# Reading a nanobody interface, edit by edit

The target is a thioredoxin domain-containing protein from Thermodesulfobacteriota.

Target sequence: MITEITDREFEASIKGGLVIALFYKDKCPYCNAMKKILTKFAGMPAAQGKQIKYFQLNRESCPETVKELGVSRIPSLFIFRDNEKIAEKTGDVTYRQLEKMVS

Starting nanobody, numbered sequentially rather than by an antibody scheme: QVQLQESGGGLVQAGGSLRLSCAASGTTSSIIMTGWYRQAPGKEREFVAAIILSGTTDYADSVKGRFTISRDNAKNTVYLQMNSLKPEDTAVYYCAVAVSDSPDNSEFDYWGQGTQVTVSS

Structure prediction before any mutation:
């Protein structure tokens, strides 16, 4: 399950553990395809044992977070471990790339 | 620079099927997403389906289960298989592509000229 959050929740959401945050916009077929990729990844063995939290942020609703992280292109993924960004990827992503970024 | 040519449109009775093709030429290696849109007279252009490089797809709710988008990389061609057609599917269908060099990967950069689909009752 990918949970919608905004600027208000962002700091608390990345505070602990392993987090994948998807930045998206409305009416974005590419973004919808990326949500499907993340949903399938969450069910895969590589993800199951890592207790990953999945969030999505609408670029238009999250101007402060977008500015802080330098989100320039949509869709984009940001990976955090204990409040620290450990990876980012713009555009399409493979399951092997996701596995590597969270390992 | 990418050029797109749609084909496969025509007249079909309700319940019938058509397959649209979108052939791409030019710098086709830059294409990251191909989509189909449609526009009926007097209406706004609306999203139908899209496919990204990994093969993941997205569909408008109105066509889910009836339409299938697919890609043949060897031919640089994307297809829209349209089954169980209804009169409300009548529209000009446009293919579009997003390319890797655009400022925003979520936007389509090049559009075809369109192909007419007419579904009679």
């Amino acid at each position: 399950m990918i949970t919608e959050i905004t600027d208000r929740e962002f700091e608390a959401s990345i505070k602990g553990g392993l987090v994948i945050a998807l930045f998206y916009k409305d009416k974005c077929p590419y973004c919808n395809a990326m949500k499907k990729i993340l949903t399938k990844f969450a069910g895969m063995p590589a993800a199951q044992g890592k207790q990953i939290k999945y969030f999505q942020l609408n670029r238009e609703s999250c101007p402060e977070t977008v500015k802080e992280l330098g989100v320039s292109r949509i869709p984009s993924l940001f990976i955090f471990r204990d409040n620290e960004k450990i990876a980012e990827k713009t555009g399409d992503v493979t399951y092997r790339q996701l596995e590597k970024m969270v390992s | 620079q990418v050029q797109l040519q749609e084909s496969g449109g025509g007249l079909v009775q309700a319940g019938g099927s058509l397959r649209l093709s979108c052939a791409a030429s030019g710098t086709t290696s830059s294409i990251i997403m191909t989509g189909w849109y449609r526009q009926a007279p007097g209406k706004e252009r609306e999203f139908v389906a899209a496919i990204i490089l990994s093969g993941t797809t997205d569909y408008a709710d109105s066509v889910k289960g009836r339409f299938t988008i697919s890609r043949d990389n060897a031919k640089n061609t994307v297809y829209l298989q349209m089954n169980s057609l209804k009169p409300e599917d009548t529209a000009v269908y446009y293919c579009a592509v997003a390319v890797s060099d655009s400022p925003d990967n979520s936007e389509f950069d090049y559009w075809g000229q369109g192909t007419q689909v007419t579904v009679s009752s």

Every structure and binding outcome here is a computed prediction, with no measurement behind it.

## CDR2 and the other binding loops

Problem: How does the nanobody respond to I52L+S54R, both in CDR2?

Solution: It is far less likely to bind, by the model. In the starting design, our baseline, I52 rests against target Y30 and A33, while S54 hydrogen-bonds to target D92 through backbone and side chain. The variant cannot be placed reliably. Arginine may be too large for the serine's site, but this trial cannot separate the edits.

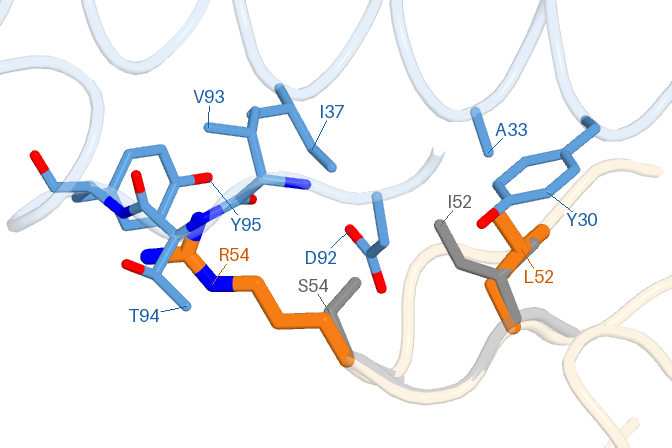
I52L+S54R laid onto the earlier pose, with old side chains gray, new ones orange and target residues, including Y30, A33 and D92, blue. Here and below, any dashes link polar atoms that lie close in one sampled model; a bond that most other predictions lack is treated as absent in the text.

Problem: What about glutamine in both CDR2 and CDR3, D58Q+S100Q?

Solution: The calculation strongly disfavors the pair and finds no dependable pose. Binder D58 hydrogen-bonds to target N32 and forms a salt bridge with target K36, while the S100 backbone bonds to target R73. Neutral glutamine cannot form that bridge, which may be part of the cost.

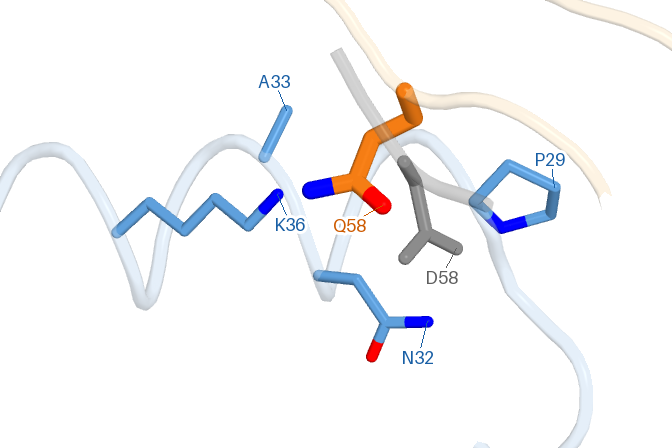
D58Q beside target P29, N32, A33 and K36.

Problem: Suppose CDR1 and CDR3 receive M33F+N105L. What follows?

Solution: Binding is predicted to weaken sharply. Binder F33 covers target P29 and Y30, as methionine does. L105 lies against target Y30, R73 and T90 but lacks asparagine's hydrogen bond to R73. Either that loss or the rigid ring at 33 could be responsible.

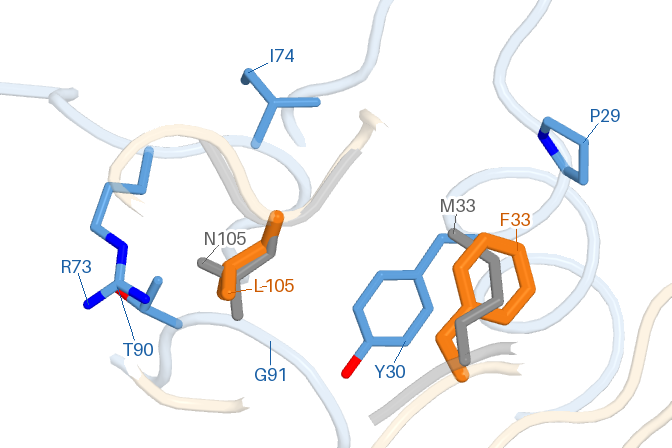
M33F+N105L near target P29, Y30, R73 and T90.

Problem: Where does I52R+T56I+S106K, spanning CDR2 and CDR3, take the design?

Solution: Expected affinity falls steeply, and the pose becomes uncertain. In the baseline, I52 and T56 sit against the target helix carrying A33. Binder S106 hydrogen-bonds to target K25 and the I74 backbone, and nestles against target C28. Long, positive side chains plausibly fit these close quarters poorly.

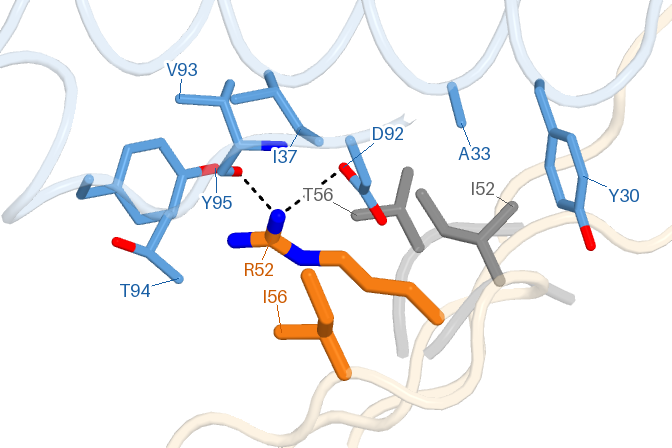
I52R+T56I with target Y30, A33, I37 and D92.

Problem: In the same loops, what does L53I+D58P+S106P do?

Solution: By the model, binding becomes much less likely, with no trustworthy pose. Binder L53 only grazes target D92, whereas D58 and S106 both make hydrogen bonds. Proline lacks their polar side chains and restricts the backbone, so either proline is a reasonable suspect.

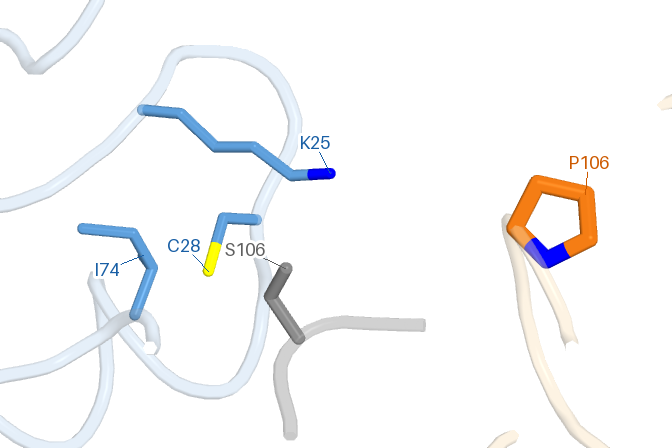
S106P laid onto the earlier pose, beside target K25, C28 and I74.

## CDR3 and its surroundings

Problem: Does reversing a CDR3 charge with D109K matter?

Solution: Yes, it is predicted to strengthen binding, and K109 joins the baseline. Neither side chain holds a steady target contact, and binder S106 even loses its packing against target C28. The contacts do not explain the gain.

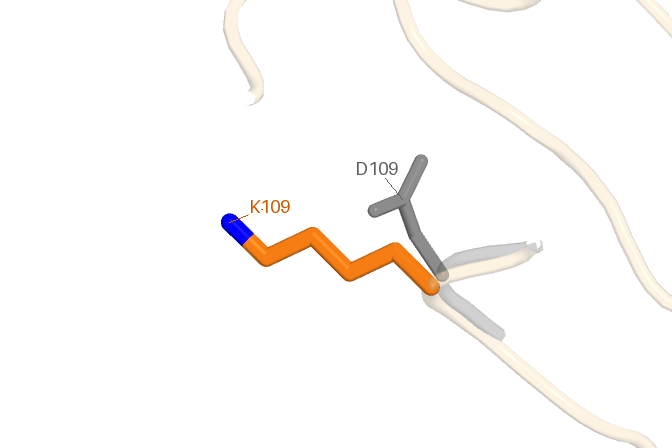
D109K, with no target residue close enough to draw.

Problem: What happens with a positive charge next door, F108R?

Solution: This edit is heavily disfavored by the calculation. Binder F108 just brushes target P29, and arginine finds no lasting partner on the target. The ring may instead support the shape of CDR3, a job a charged chain would do poorly.

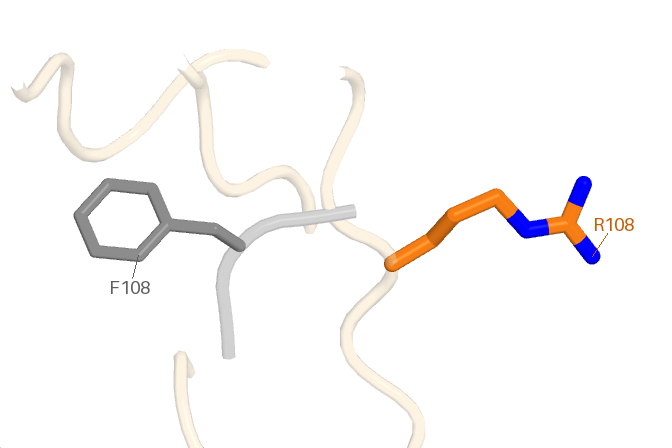
F108R, with the old binder laid onto the new pose and no target residue near enough to show.

Problem: What if N105G removes a CDR3 side chain?

Solution: Predicted binding is about unchanged, and the baseline keeps N105. Glycine gives up the hydrogen bond to target R73 and only skims target Y30, R73 and I74. Binder S106 gains packing against Y30, which may compensate.

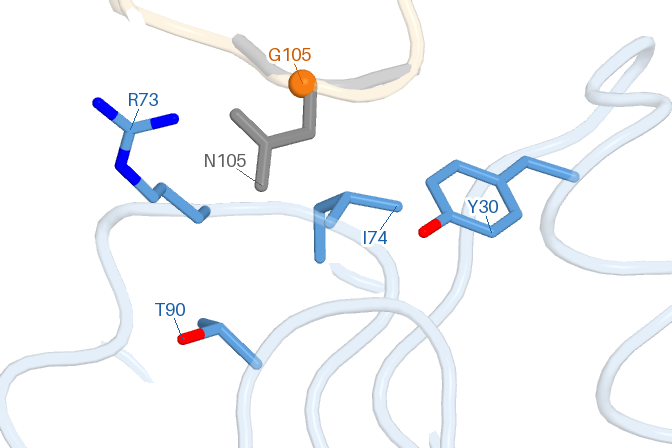
N105G among target Y30, R73, I74 and T90.

Problem: How do isoleucines in CDR2 and CDR3, L53I+S100I, fare?

Solution: They are expected to reduce affinity. Binder I53 meets target D92 more fully than leucine does, and I100 retains the backbone bond to target R73. These contacts offer no clear cause for the decline.

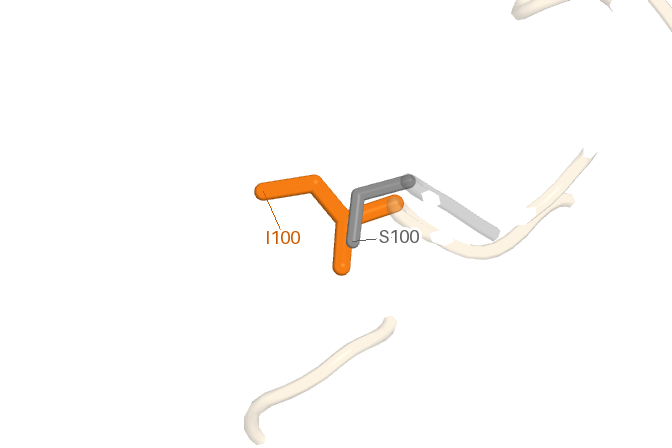
S100I, with no target residue within drawing range.

Problem: With an edit in each CDR, what does S29A+T56S+N105D yield?

Solution: The calculation favors it, and all three edits enter the baseline. Binder D105 replaces a hydrogen bond to target R73 with a salt bridge, a natural pairing of opposite charges. The smaller S56 gives up packing on target K36, stays against target A33 and I37, and gains a hydrogen bond to the A33 backbone. Binder position 29 has no steady contact either way. The new bonds may outweigh the backbone bonds lost from S100 to target R73 and from S106 to target I74, though no single edit can take the credit.

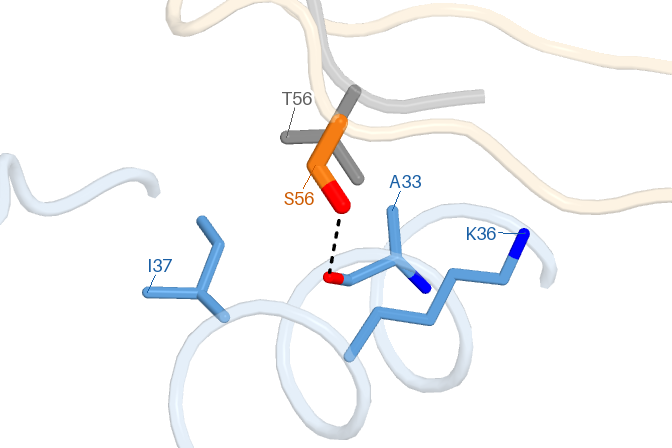
T56S against target A33, K36 and I37.

## Around CDR2 and the target helix

Problem: What is the effect of neighboring CDR2 edits, D58E+Y59L?

Solution: A large loss of affinity is expected. In this baseline, D58 fits against target P29 and N32 and hydrogen-bonds to N32. Glutamate still touches N32 and forms a salt bridge with target K36, but loses the hydrogen bond and the P29 contact. Binder position 59 scarcely reaches K36 as either residue.

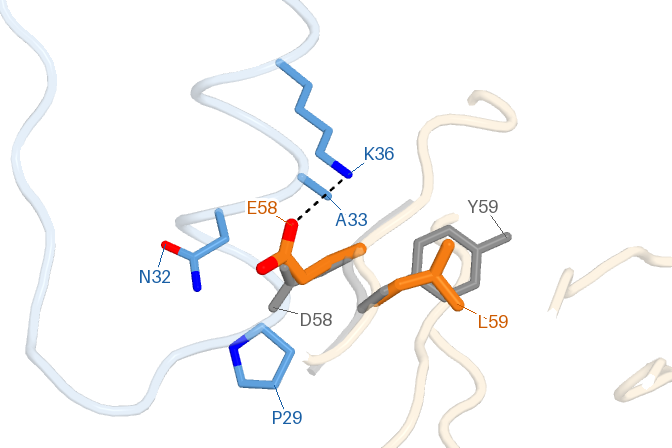
D58E+Y59L near target P29, N32 and K36.

Problem: And D58E by itself?

Solution: It too is predicted to weaken binding greatly, so the drop does not require Y59L. The same exchange occurs at position 58, and added bonds from binder S100 to target R73 and binder D104 to target R59 do not rescue it. Since the charge is unchanged, aspartate's shorter reach appears to be what suits the site.

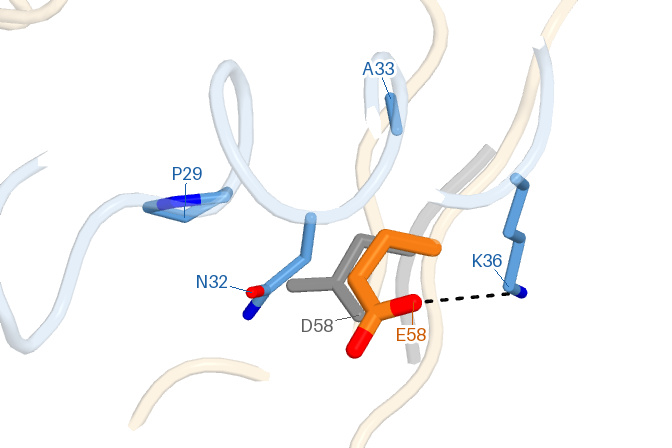
D58E alone, with target P29, N32 and K36.

Problem: How does CDR2 take to rings, as in I52Y+D58H?

Solution: The model makes binding far less likely and settles on no clear pose. Baseline I52 is tucked among target Y30, A33 and D92, where tyrosine may lack room. Histidine also replaces the short acid facing target N32, so either edit could contribute.

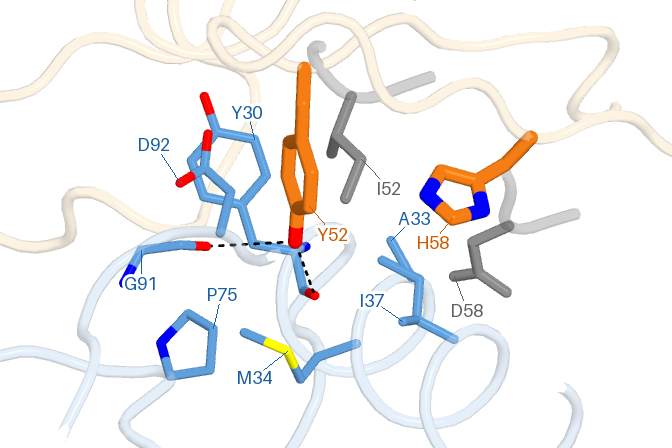
I52Y+D58H, with target residues including Y30, A33 and D92.

Problem: What do smaller side chains in CDR1 and CDR2, I32V+L53T, bring?

Solution: The pair is expected to enhance affinity and is carried forward. Binder position 32 still lightly touches target Y30, and position 53 keeps its backbone bond to target D92. Polar threonine may suit that acidic neighbor better than leucine, but the unchanged contacts do not establish a cause.

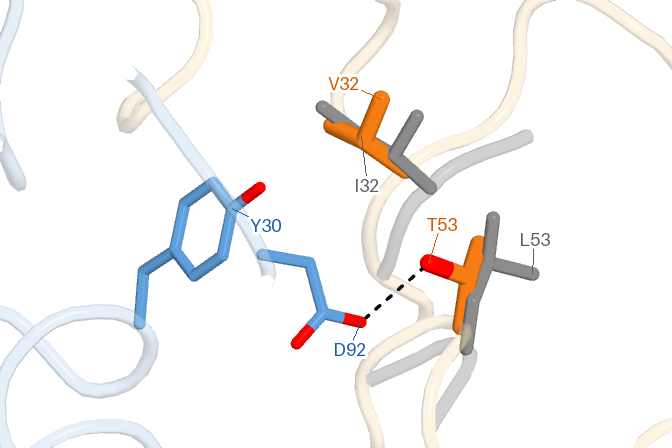
I32V+L53T beside target Y30 and D92.

Problem: How does I52L+T57W, within CDR2, compare with this baseline?

Solution: It is less likely to bind, by the model. L52 keeps isoleucine's partners. W57 leans on target K36 but loses threonine's backbone and side-chain hydrogen bonds to it, and binder T53 loses its bond to target D92. Packing may be poor repayment for those polar links.

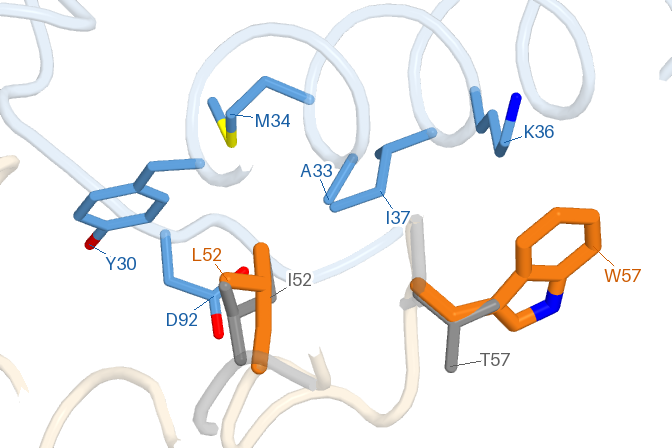
I52L+T57W with target Y30, A33, K36 and D92.

## Across CDR2 and CDR3

Problem: What does an aromatic ring in CDR3, S102Y, change?

Solution: The calculation has no real preference, so S102 stays. Its backbone bond to target R73 gives way to a glancing contact from tyrosine, suggesting that this bond is dispensable.

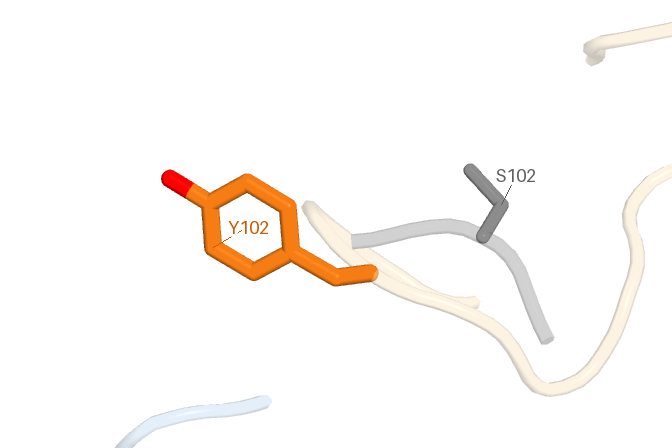
S102Y, with no target residue close enough to appear.

Problem: And a ring in CDR2, S54F?

Solution: Here the predicted weakening is large. Phenylalanine keeps the backbone bond to target D92 and spreads over target I37, D92, T94 and Y95. However, serine's side-chain bond to D92 disappears, along with hydrogen bonds from binder T53 to D92 and binder T57 to target K36. The bulk seems to disturb the loop's polar network, which would also fit the earlier trial containing S54R.

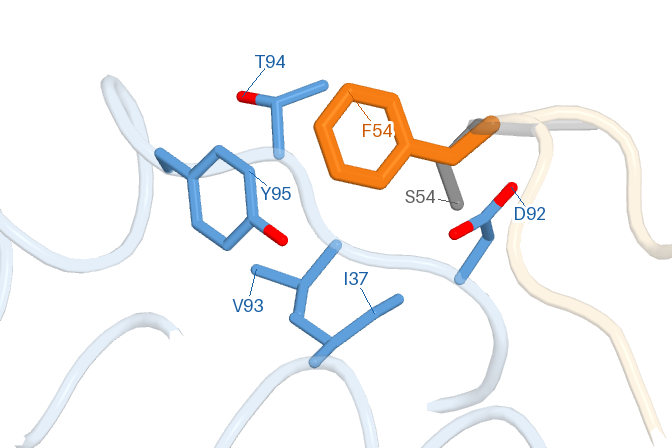
S54F among target I37, D92, T94 and Y95.

Problem: At the base of CDR2, what comes of A50L?

Solution: The edit is strongly disfavored by the calculation. Leucine presses on target P29, which alanine hardly reaches, but binder M33 loses its own P29 contact and T57 loses a hydrogen bond to target K36. The larger side chain probably displaces its neighbors.

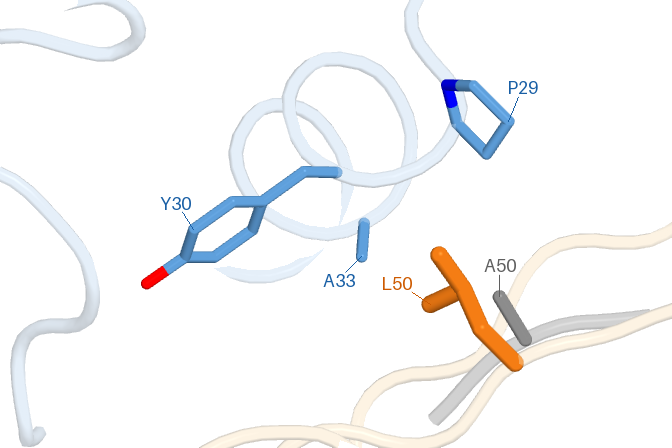
A50L near target P29, Y30 and A33.

Problem: What results from T57V+P103K+S106G, across both loops?

Solution: Affinity is expected to fall, and the baseline stands. V57 keeps the backbone bond to target K36 but has no hydroxyl to offer it. Binder K103 remains marginal near target R73, as proline is. G106 trades serine's bond to target K25 and packing on target Y30 for a backbone bond to target I74. The lost hydroxyls may outweigh gains elsewhere, including a salt bridge from binder D104 to target R59.

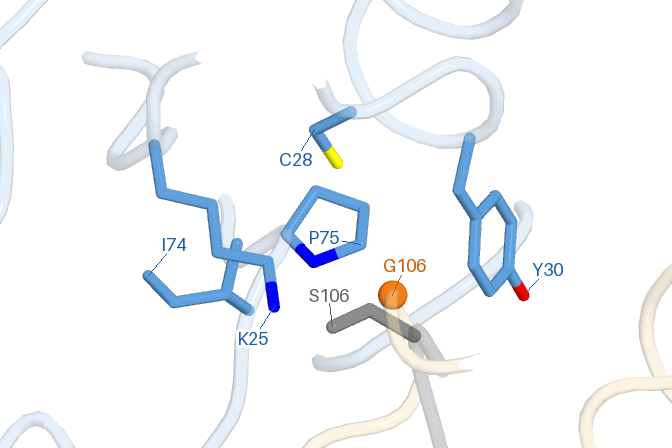
S106G with target K25, C28, Y30 and I74.

## The whole interface

The best design carries S29A+I32V+L53T+T56S+N105D+D109K. By the model, it is far more likely to bind than the starting nanobody, and its interface is predicted with confidence.

Final sequence: QVQLQESGGGLVQAGGSLRLSCAASGTTASIVMTGWYRQAPGKEREFVAAIITSGSTDYADSVKGRFTISRDNAKNTVYLQMNSLKPEDTAVYYCAVAVSDSPDDSEFKYWGQGTQVTVSS

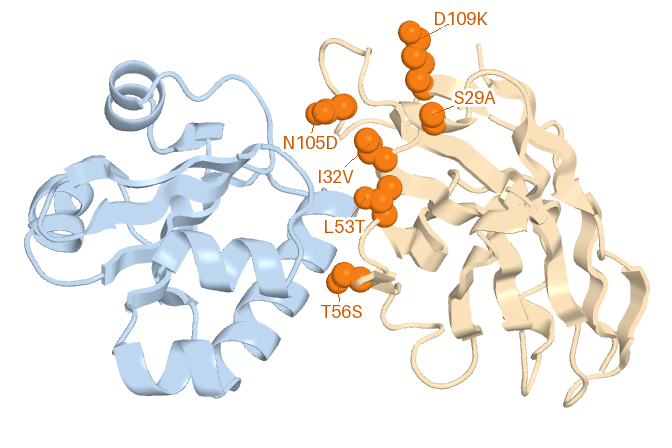
The final complex, with the target pale blue, the binder pale orange and side chains that differ from the start as orange spheres.

What does this target want from a binder? Around target P29 and Y30, the predictions favor hydrophobic cover from binder M33, F47 and I52, with a small A50 alongside.

Along CDR2 they favor compact polar residues. Binder T53 and S54 hydrogen-bond to target D92, S56 to the target A33 backbone, T57 to target K36, and D58 to target N32. In CDR3, the favored design sets acids against the target's basic residues: D105 pairs with target R73, while D104 and E107 pair with target K25, assisted by the S106 hydroxyl. Binder positions 102 and 105 show some tolerance, and lysine is favored over aspartate at 109 for reasons the contacts leave open.

The predictions argue against bulk at binder positions 50 and 54, a longer acid at 58 and arginine at 108. Above all, they discourage adding packing or a salt bridge at the expense of CDR2's existing hydrogen bonds.